# Fitting a minibinder to a Fis family regulator

How does a small protein cover a greasy patch surrounded by charges? The target, a Fis family transcriptional regulator from Paraburkholderia youngii, presents a largely helical surface where leucine and isoleucine lie among acids and arginines. A binder must bury the former without stranding the latter away from water.

Target sequence: MSQTMDALNHAALHRALLVPVSRLTGLTRKAQEKRIAFGLTAAGNCGTCLRRNCVSNHQSSMARTIPFYTSPQAVRARRSKTLLLPMPRAQADELSLQVHIALDAMRRVQGNLNAAQTLCQAMIVVGLLAEAGYGSATVDQMQDAEEVIGSAFDRGRDTGVWMLDDDGFAQFATIVSTYDHQLRRAPVAAIADASDRLDRFRAGETFEQTARRRA

Starting binder: MEEFDFSKLSRADLLDRLYIEFKASSKILEQLKEAIEEGDDEEAPELPQELIEFAERLDALISRLSDDSSEYLVEFVQKYYDRISRIIKRVE

Predicted structure:
Amino acid sequence: MSQTMDALNHAALHRALLVPVSRLTGLTRKAQEKRIAFGLTAAGNCGTCLRRNCVSNHQSSMARTIPFYTSPQAVRARRSKTLLLPMPRAQADELSLQVHIALDAMRRVQGNLNAAQTLCQAMIVVGLLAEAGYGSATVDQMQDAEEVIGSAFDRGRDTGVWMLDDDGFAQFATIVSTYDHQLRRAPVAAIADASDRLDRFRAGETFEQTARRRA
Amino acid sequence: MEEFDFSKLSRADLLDRLYIEFKASSKILEQLKEAIEEGDDEEAPELPQELIEFAERLDALISRLSDDSSEYLVEFVQKYYDRISRIIKRVE
Repeated sequence: MSQTMDALNHAALHRALLVPVSRLTGLTRKAQEKRIAFGLTAAGNCGTCLRRNCVSNHQSSMARTIPFYTSPQAVRARRSKTLLLPMPRAQADELSLQVHIALDAMRRVQGNLNAAQTLCQAMIVVGLLAEAGYGSATVDQMQDAEEVIGSAFDRGRDTGVWMLDDDGFAQFATIVSTYDHQLRRAPVAAIADASDRLDRFRAGETFEQTARRRA
Repeated sequence: MEEFDFSKLSRADLLDRLYIEFKASSKILEQLKEAIEEGDDEEAPELPQELIEFAERLDALISRLSDDSSEYLVEFVQKYYDRISRIIKRVE
């Protein structure tokens, strides 16, 4: 049986998630420890923000950056003890809210590149966690979602209109609901692994390649 | 004060405010949960006034989001509000 994520069009997803090569090749051990502190706004938010208040409230948005993104002490304290437990409910709710805001933006005129990238990253994390045994996502569901988000990127880049149609919105509402459940139930270690695989995928690896390094 | 009148906020500022309120209330809820678990069974913990005020602001935010036809976001936020309301009733 093929892995669900291997069935996806890697070139389309790589193009959607644009990753500066120099940043990824410069990762240090210290930066790798920070990556365990999971956050959808990490390197994926370079150069774009969810919306215009990022321009007017950019420092507020940066000050409100998810604690997991920049908290090395929290990462180290949780590495040995809490990695087998789910994250605190408060942390899960904050991450879920960000994805729900991105979904809402993508059904309205407020959609943008950052919202589309947030949904794309959430979709990938859902698939990776489902492959790891946390929650469920079928090959068909992932392929349909990939087609939806790929079309949204093409339209957004071509026209400036970043929106999901009703069918695409419904598909991503299901994905976001799965994401909510995964964040509340999966061990921190599993989420950190999925986040690491997402980062490596953004750096140009295939999903199959990201799985091999875990061994 | 502007914290209780969300009618004039732009959509972007409204969503930014929602995120801020989630972070603040999540911290309060975790602190209350710890106090309940640590606390003497003979003595009910006092309900933080900040949590009551948050529930009022969140209710106003939900109303404003509903006016903007944000059904899926409202559903998510409503479930969060319902959890807070149950906690408030349990402590009262």

Every structure and outcome here is computed, and none is measured. Each mutant is built on the running best, and its swaps carry forward only if it is superior.

## The binder's first and third helices

In the binder's first helix, Lys23 rests against target Glu94, while in the third, Tyr80 meets target Asp93. What does Lys23→Ala + Tyr80→Pro do?

The mutant is far inferior to the start by the score, with no reliable bound arrangement. Proline probably disrupts the helix while alanine shortens a contacting side chain.

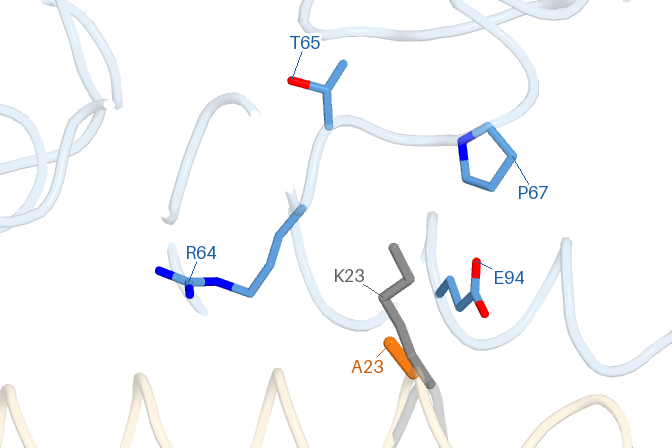
Lys23→Ala is shown with the old side chain gray, the new one orange, and target residues, including Glu94, blue. In every panel, a dashed line is a polar contact in that particular model; only those that persist from model to model count as bonds in the text.

Binder Ile20 and Glu34, in the first helix, make no lasting target contact. How does Ile20→Glu + Glu34→Asp fare?

It is superior by the score, so both swaps stay. Neither new residue engages the target, but the binder shifts, bringing Leu29 against target Ala90 and Phe76 against target Asp93. The benefit seems indirect.

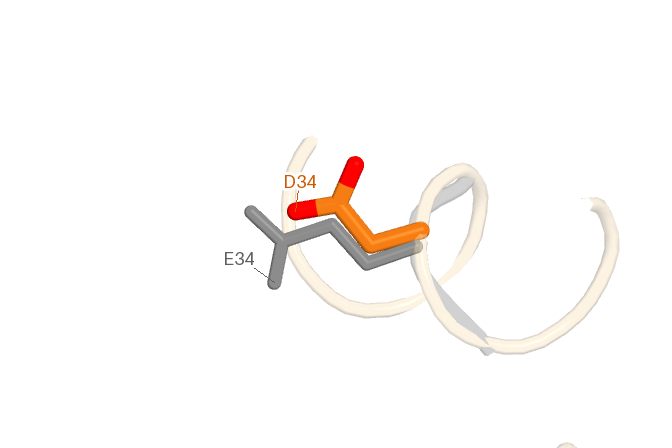
Glu34→Asp is shown with no target residue near enough to draw.

Second-helix Asp68 has a backbone hydrogen bond with target Arg108, and third-helix Phe76 lies against target Asp93, Ser96, Leu97 and His100. What follows from Asp68→Ser + Phe76→Asn?

By the score this mutant is far inferior, and its placement is uncertain. Small, polar asparagine probably cannot replace the ring's broad surface.

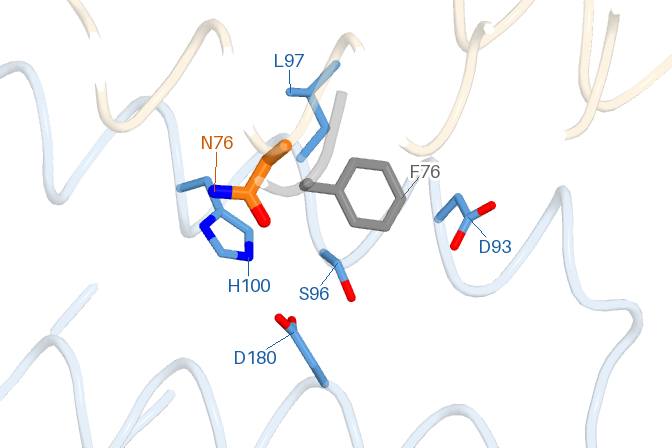
Phe76→Asn appears with target Asp93, Ser96, Leu97 and His100.

First-helix Arg11 forms a salt bridge with target Asp104, hydrogen-bonds to target Gln110 and touches the like-charged target Arg108. Third-helix Tyr72 covers target Phe169 and Ala173, while binder Asp13 and Asp16 lack steady partners. What about Arg11→Asp + Asp13→Glu + Asp16→Gln + Tyr72→Pro?

The result is inferior by the score. Asp11 pairs with target Arg108, but Pro72 retains only target Phe169, and binder Ser26 and Leu29 leave target Ala90. Lost packing may outweigh the relieved repulsion.

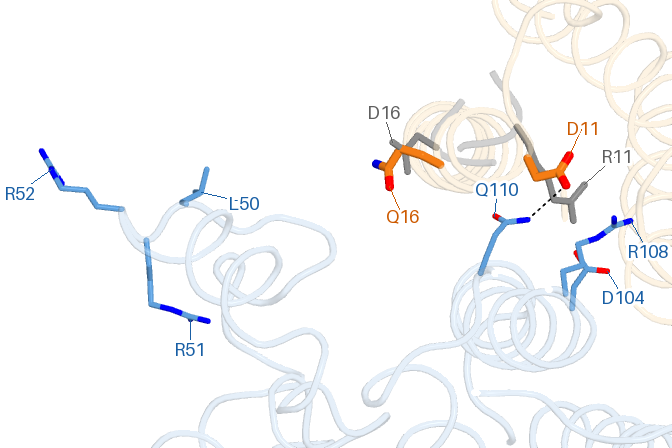
Arg11→Asp + Asp16→Gln appears with target residues including Asp104, Arg108 and Gln110.

First-helix Ala12 has no regular partner, whereas Tyr80 still touches target Asp93. Does Ala12→Glu + Tyr80→His help or hurt?

This mutant is superior by the score and becomes the running best. Glu12 only grazes target Thr28, His80 makes no steady contact, and a shift brings binder Glu30 against target Ala90. These contacts do not explain the gain, though the tyrosine appears dispensable.

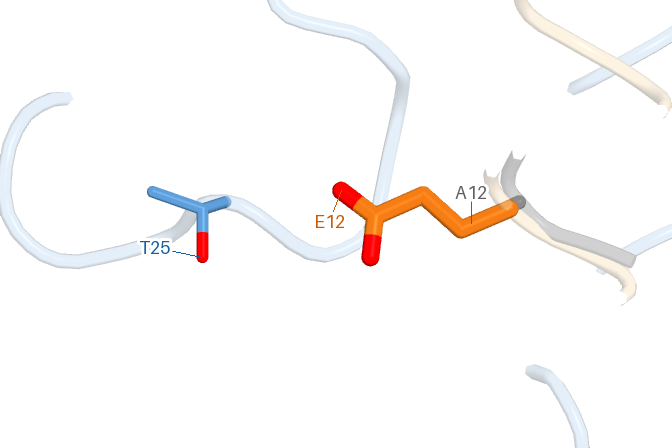
Ala12→Glu is drawn with target Thr25.

## Around target Leu97 and Ile101

Along the first helix, Leu15, Tyr19 and Ser26 touch target Ile101, Gln98 and Ala90 respectively, and Glu20 has no steady contact. What comes of Leu15→Ile + Tyr19→Trp + Glu20→Asp + Ser26→Pro?

It is far inferior by the score. Trp19 spreads across target Glu94, Leu97, Gln98 and Ile101, yet binder Lys23 and Glu30 lose their contacts. Proline may distort the helix, or the bulky tryptophan may displace it.

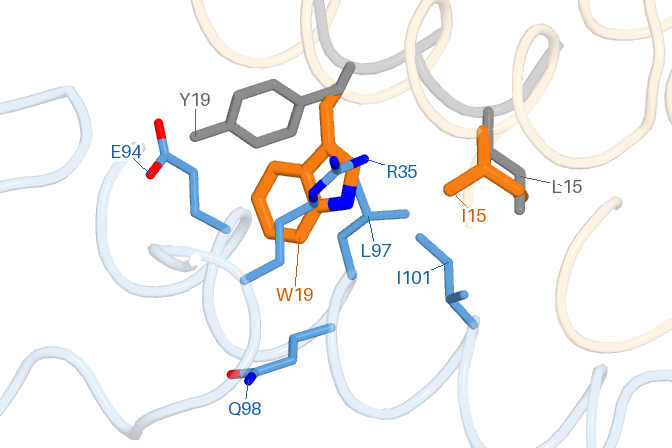
Tyr19→Trp + Leu15→Ile appears with target Glu94, Leu97, Gln98 and Ile101.

Binder Pro45 sits in a loop without a target partner, and Phe76 lies on target Ser96, Leu97 and His100. How does Pro45→Lys + Phe76→Tyr compare?

The pair is inferior by the score. Tyr76 keeps the same neighbours, but the binder moves. Among other changes, its Tyr72 trades target Ala173 for His100, and its Ser70 loses a backbone hydrogen bond with target Asp104. The added hydroxyl may fit poorly.

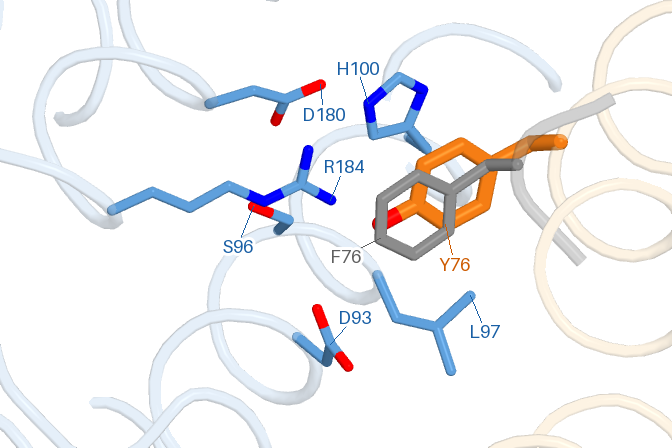
Phe76→Tyr is shown among target residues including Ser96, Leu97 and His100.

With Leu15 against target Ile101 and Tyr72 against target Phe169 and Ala173, what does Leu15→Glu + Tyr72→His change?

By the score it is about level, so the running best stands. Both replacements keep those contacts, suggesting that these positions tolerate polar side chains.

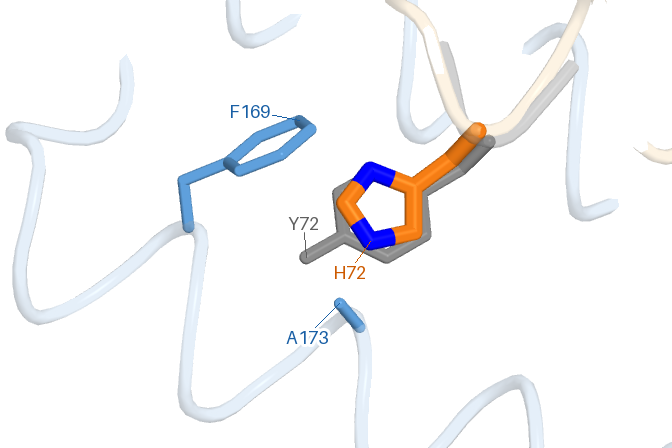
Tyr72→His appears beside target Phe169 and Ala173.

First-helix Glu30 touches target Ala90, and Phe76 still covers target Ser96, Leu97 and His100. Where does Glu30→Leu + Phe76→Gln lead?

The mutant is far inferior by the score, and no dependable complex emerges. An amide again seems a poor substitute for the ring, although the leucine may share responsibility.

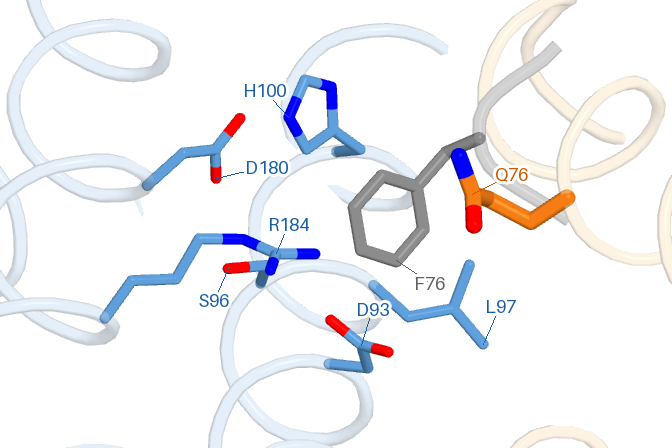
Phe76→Gln is drawn with target residues including Ser96, Leu97 and His100.

## The flanks at target Phe169 and Ala90

Binder Asp16 has no lasting contact, while Tyr72 leans on target Phe169 and Ala173. What happens with Asp16→Pro + Tyr72→Val?

It is superior by the score, and both swaps carry forward. Val72 touches only target Phe169, and binder Glu30 gains a hydrogen bond to the backbone of target Ala90. That bond may help, but the contacts leave unclear why a helical proline is tolerated here.

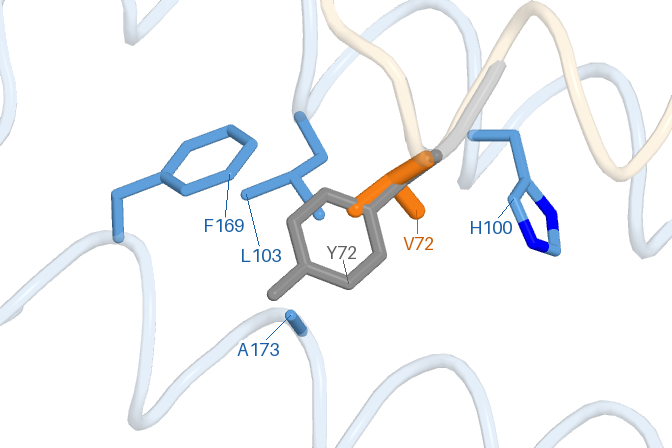
Tyr72→Val appears with target His100, Leu103, Phe169 and Ala173.

Binder Tyr19 now contacts target Glu94, Leu97 and Gln98, and Lys23 forms a salt bridge with that glutamate. Binder Glu30 and loop residue Ser70 hydrogen-bond to target Ala90 and Asp104 respectively. What of Tyr19→Leu + Lys23→Val + Glu30→Met + Ser70→Val?

This combination is far inferior by the score and cannot be placed reliably. Hydrophobic replacements cannot reproduce those polar side-chain bonds, which probably matters on so acidic a surface.

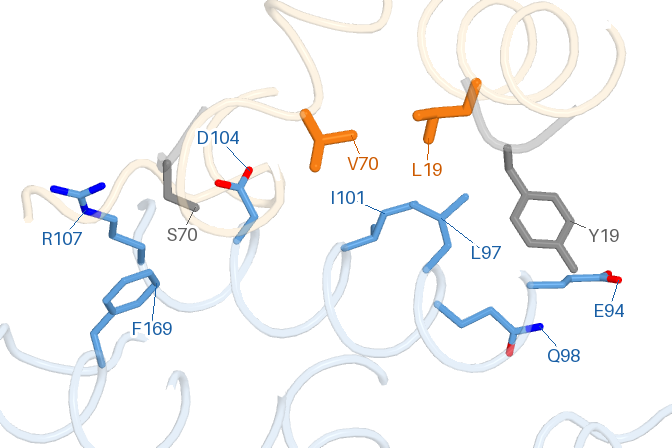
Tyr19→Leu + Ser70→Val appears with target residues including Glu94, Gln98 and Asp104.

First-helix Phe22 touches target Asp93 and Leu97, while Glu30 bonds to the backbone of target Ala90. Does Phe22→Met + Glu30→Asp make a difference?

The mutant is roughly equal by the score and is not kept. Met22 retains target Leu97, and Asp30 preserves the hydrogen bond while also touching target Arg89. Each apparently does enough of the old job.

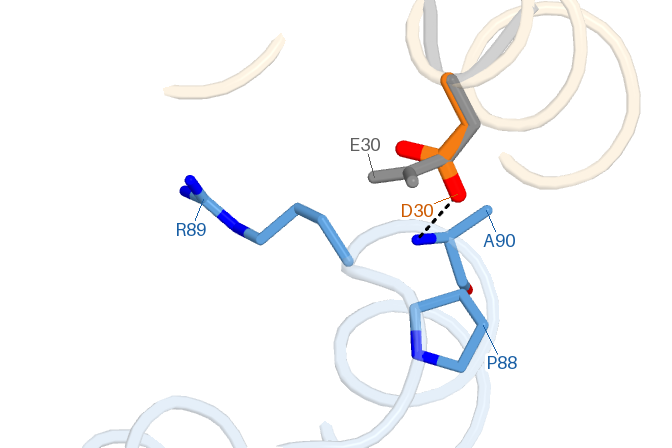
Glu30→Asp is shown beside target Pro88, Arg89 and Ala90.

In the third helix, Val72 meets target Phe169, and Phe76 meets target Ser96, Leu97 and His100. How does Val72→Lys + Phe76→Tyr turn out?

By the score it is far inferior, with no trustworthy docking. The hydroxyl is again a suspect, but this pair cannot separate its effect from the lysine's.

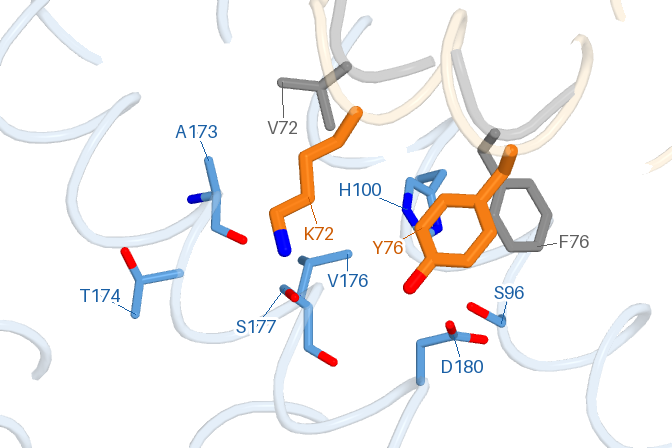
Val72→Lys + Phe76→Tyr appears with target residues including Ser96, His100, Ala173 and Ser177.

## The polar rim and its neighbours

Binder Arg11 pairs with target Asp104, Asp68 has its backbone bond with target Arg108, and Leu73 presses against target His100 and Asp104. Third-helix Glu71 lacks a steady partner. What does Arg11→Glu + Asp68→Pro + Glu71→Arg + Leu73→Gly bring?

The mutant is far inferior by the score, and its binding mode is unresolved. Glycine probably removes packing and loosens the helix, while proline may strain the nearby backbone.

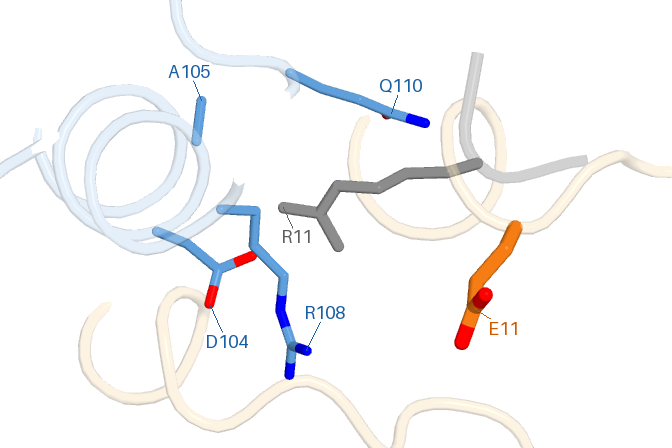
Arg11→Glu is drawn with target Asp104, Ala105, Arg108 and Gln110.

Given binder Glu30's hydrogen bond to target Ala90 and binder Glu71's lack of contacts, what should we expect from Glu30→Ser + Glu71→Arg?

It is inferior by the score. The binder shifts, Ser30 merely brushes target Ala90, and Arg71 finds no partner. Serine is probably too short to maintain the bond.

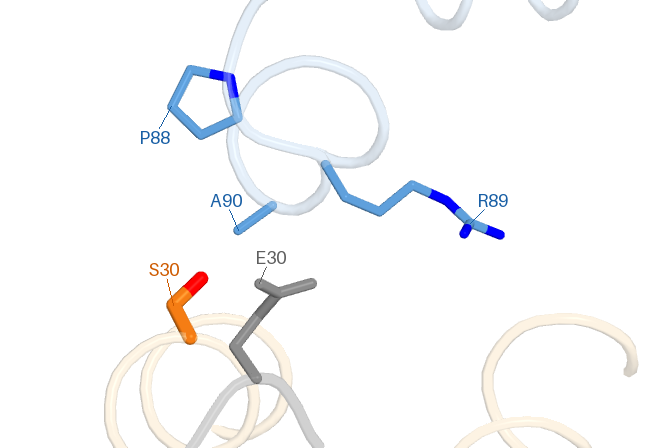
Glu30→Ser appears beside target Pro88, Arg89 and Ala90.

Binder Arg11 pairs with target Asp104 but sits near target Arg108, the backbone-bond partner of binder Asp68. Leu15 now just grazes target Ile101, and Val72 touches target Phe169. How does Arg11→His + Leu15→Ile + Asp68→Ser + Val72→Lys fare?

This mutant is superior by the score, and all four swaps stay. His11 rests on target Arg108, Ile15 meets target Ile101, and Ser68 keeps the backbone bond. Lys72 lies along target His100 and Ala173 and hydrogen-bonds to target Ser177. Reduced repulsion and added packing may both contribute. Since Ser68 and Lys72 are acceptable here, suspicion for their earlier failures falls on the accompanying Phe76 swaps.

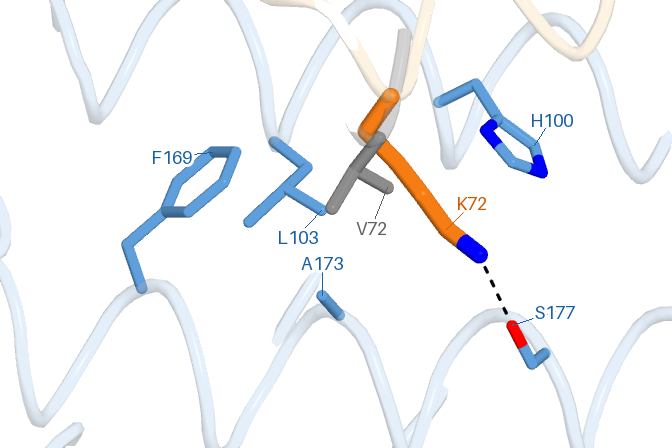
Val72→Lys appears with target His100, Leu103, Phe169, Ala173 and Ser177.

Binder Lys23 has its salt bridge with target Glu94, and Phe76 sits on target Ser96, Leu97 and His100. What results from Lys23→Ala + Phe76→Tyr?

The pair is far inferior by the score. Ala23 hardly reaches target Glu94, while Tyr76 bonds to the backbone of target Asp93 and keeps only Leu97 of its former target neighbours. The shifted binder also loses contacts with target Arg108 and Ala90. The new hydrogen bond apparently cannot repay these losses.

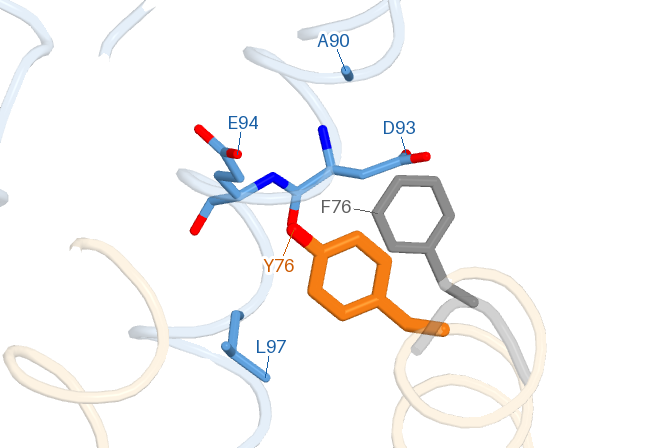
Phe76→Tyr is drawn with target Ala90, Asp93, Glu94 and Leu97.

## The whole interface

The overall best is the mutant that introduces His11, Ile15, Ser68 and Lys72, inheriting Glu12, Pro16, Glu20, Asp34 and His80. It is far superior to the start by the score, and its interface is confidently predicted.

Its sequence: MEEFDFSKLSHEDLIPRLYEEFKASSKILEQLKDAIEEGDDEEAPELPQELIEFAERLDALISRLSDSSSEKLVEFVQKHYDRISRIIKRVE

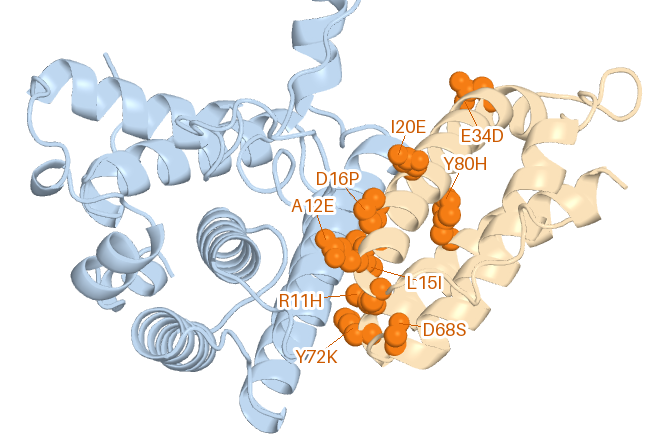
The whole final complex shows the target pale blue, the binder pale orange, and side chains that differ from the start as orange spheres.

The predictions favor a hydrophobic centre, with binder Phe76 on target Ser96, Leu97 and His100, supported by binder Tyr19, Phe22, Leu73 and Ile15. Every mutant replacing Phe76 is inferior, even with tyrosine, although none changes it alone. Binder position 22 appears to accept methionine, and positions 15 and 72 tolerate varied side chains.

Around that centre, they favor matched polar partners: binder Lys23 for target Glu94, an acid at binder position 30 for the backbone of target Ala90, and binder Ser70 for target Asp104. The best design also places histidine beside target Arg108 and lysine near target Ser177. Binder Arg83 pairs with target Asp93 but is never varied.

They disfavor stripping those polar partners, reducing binder Leu73 to glycine, or putting proline at contacting helical positions, though each of these lessons rests on swaps made together.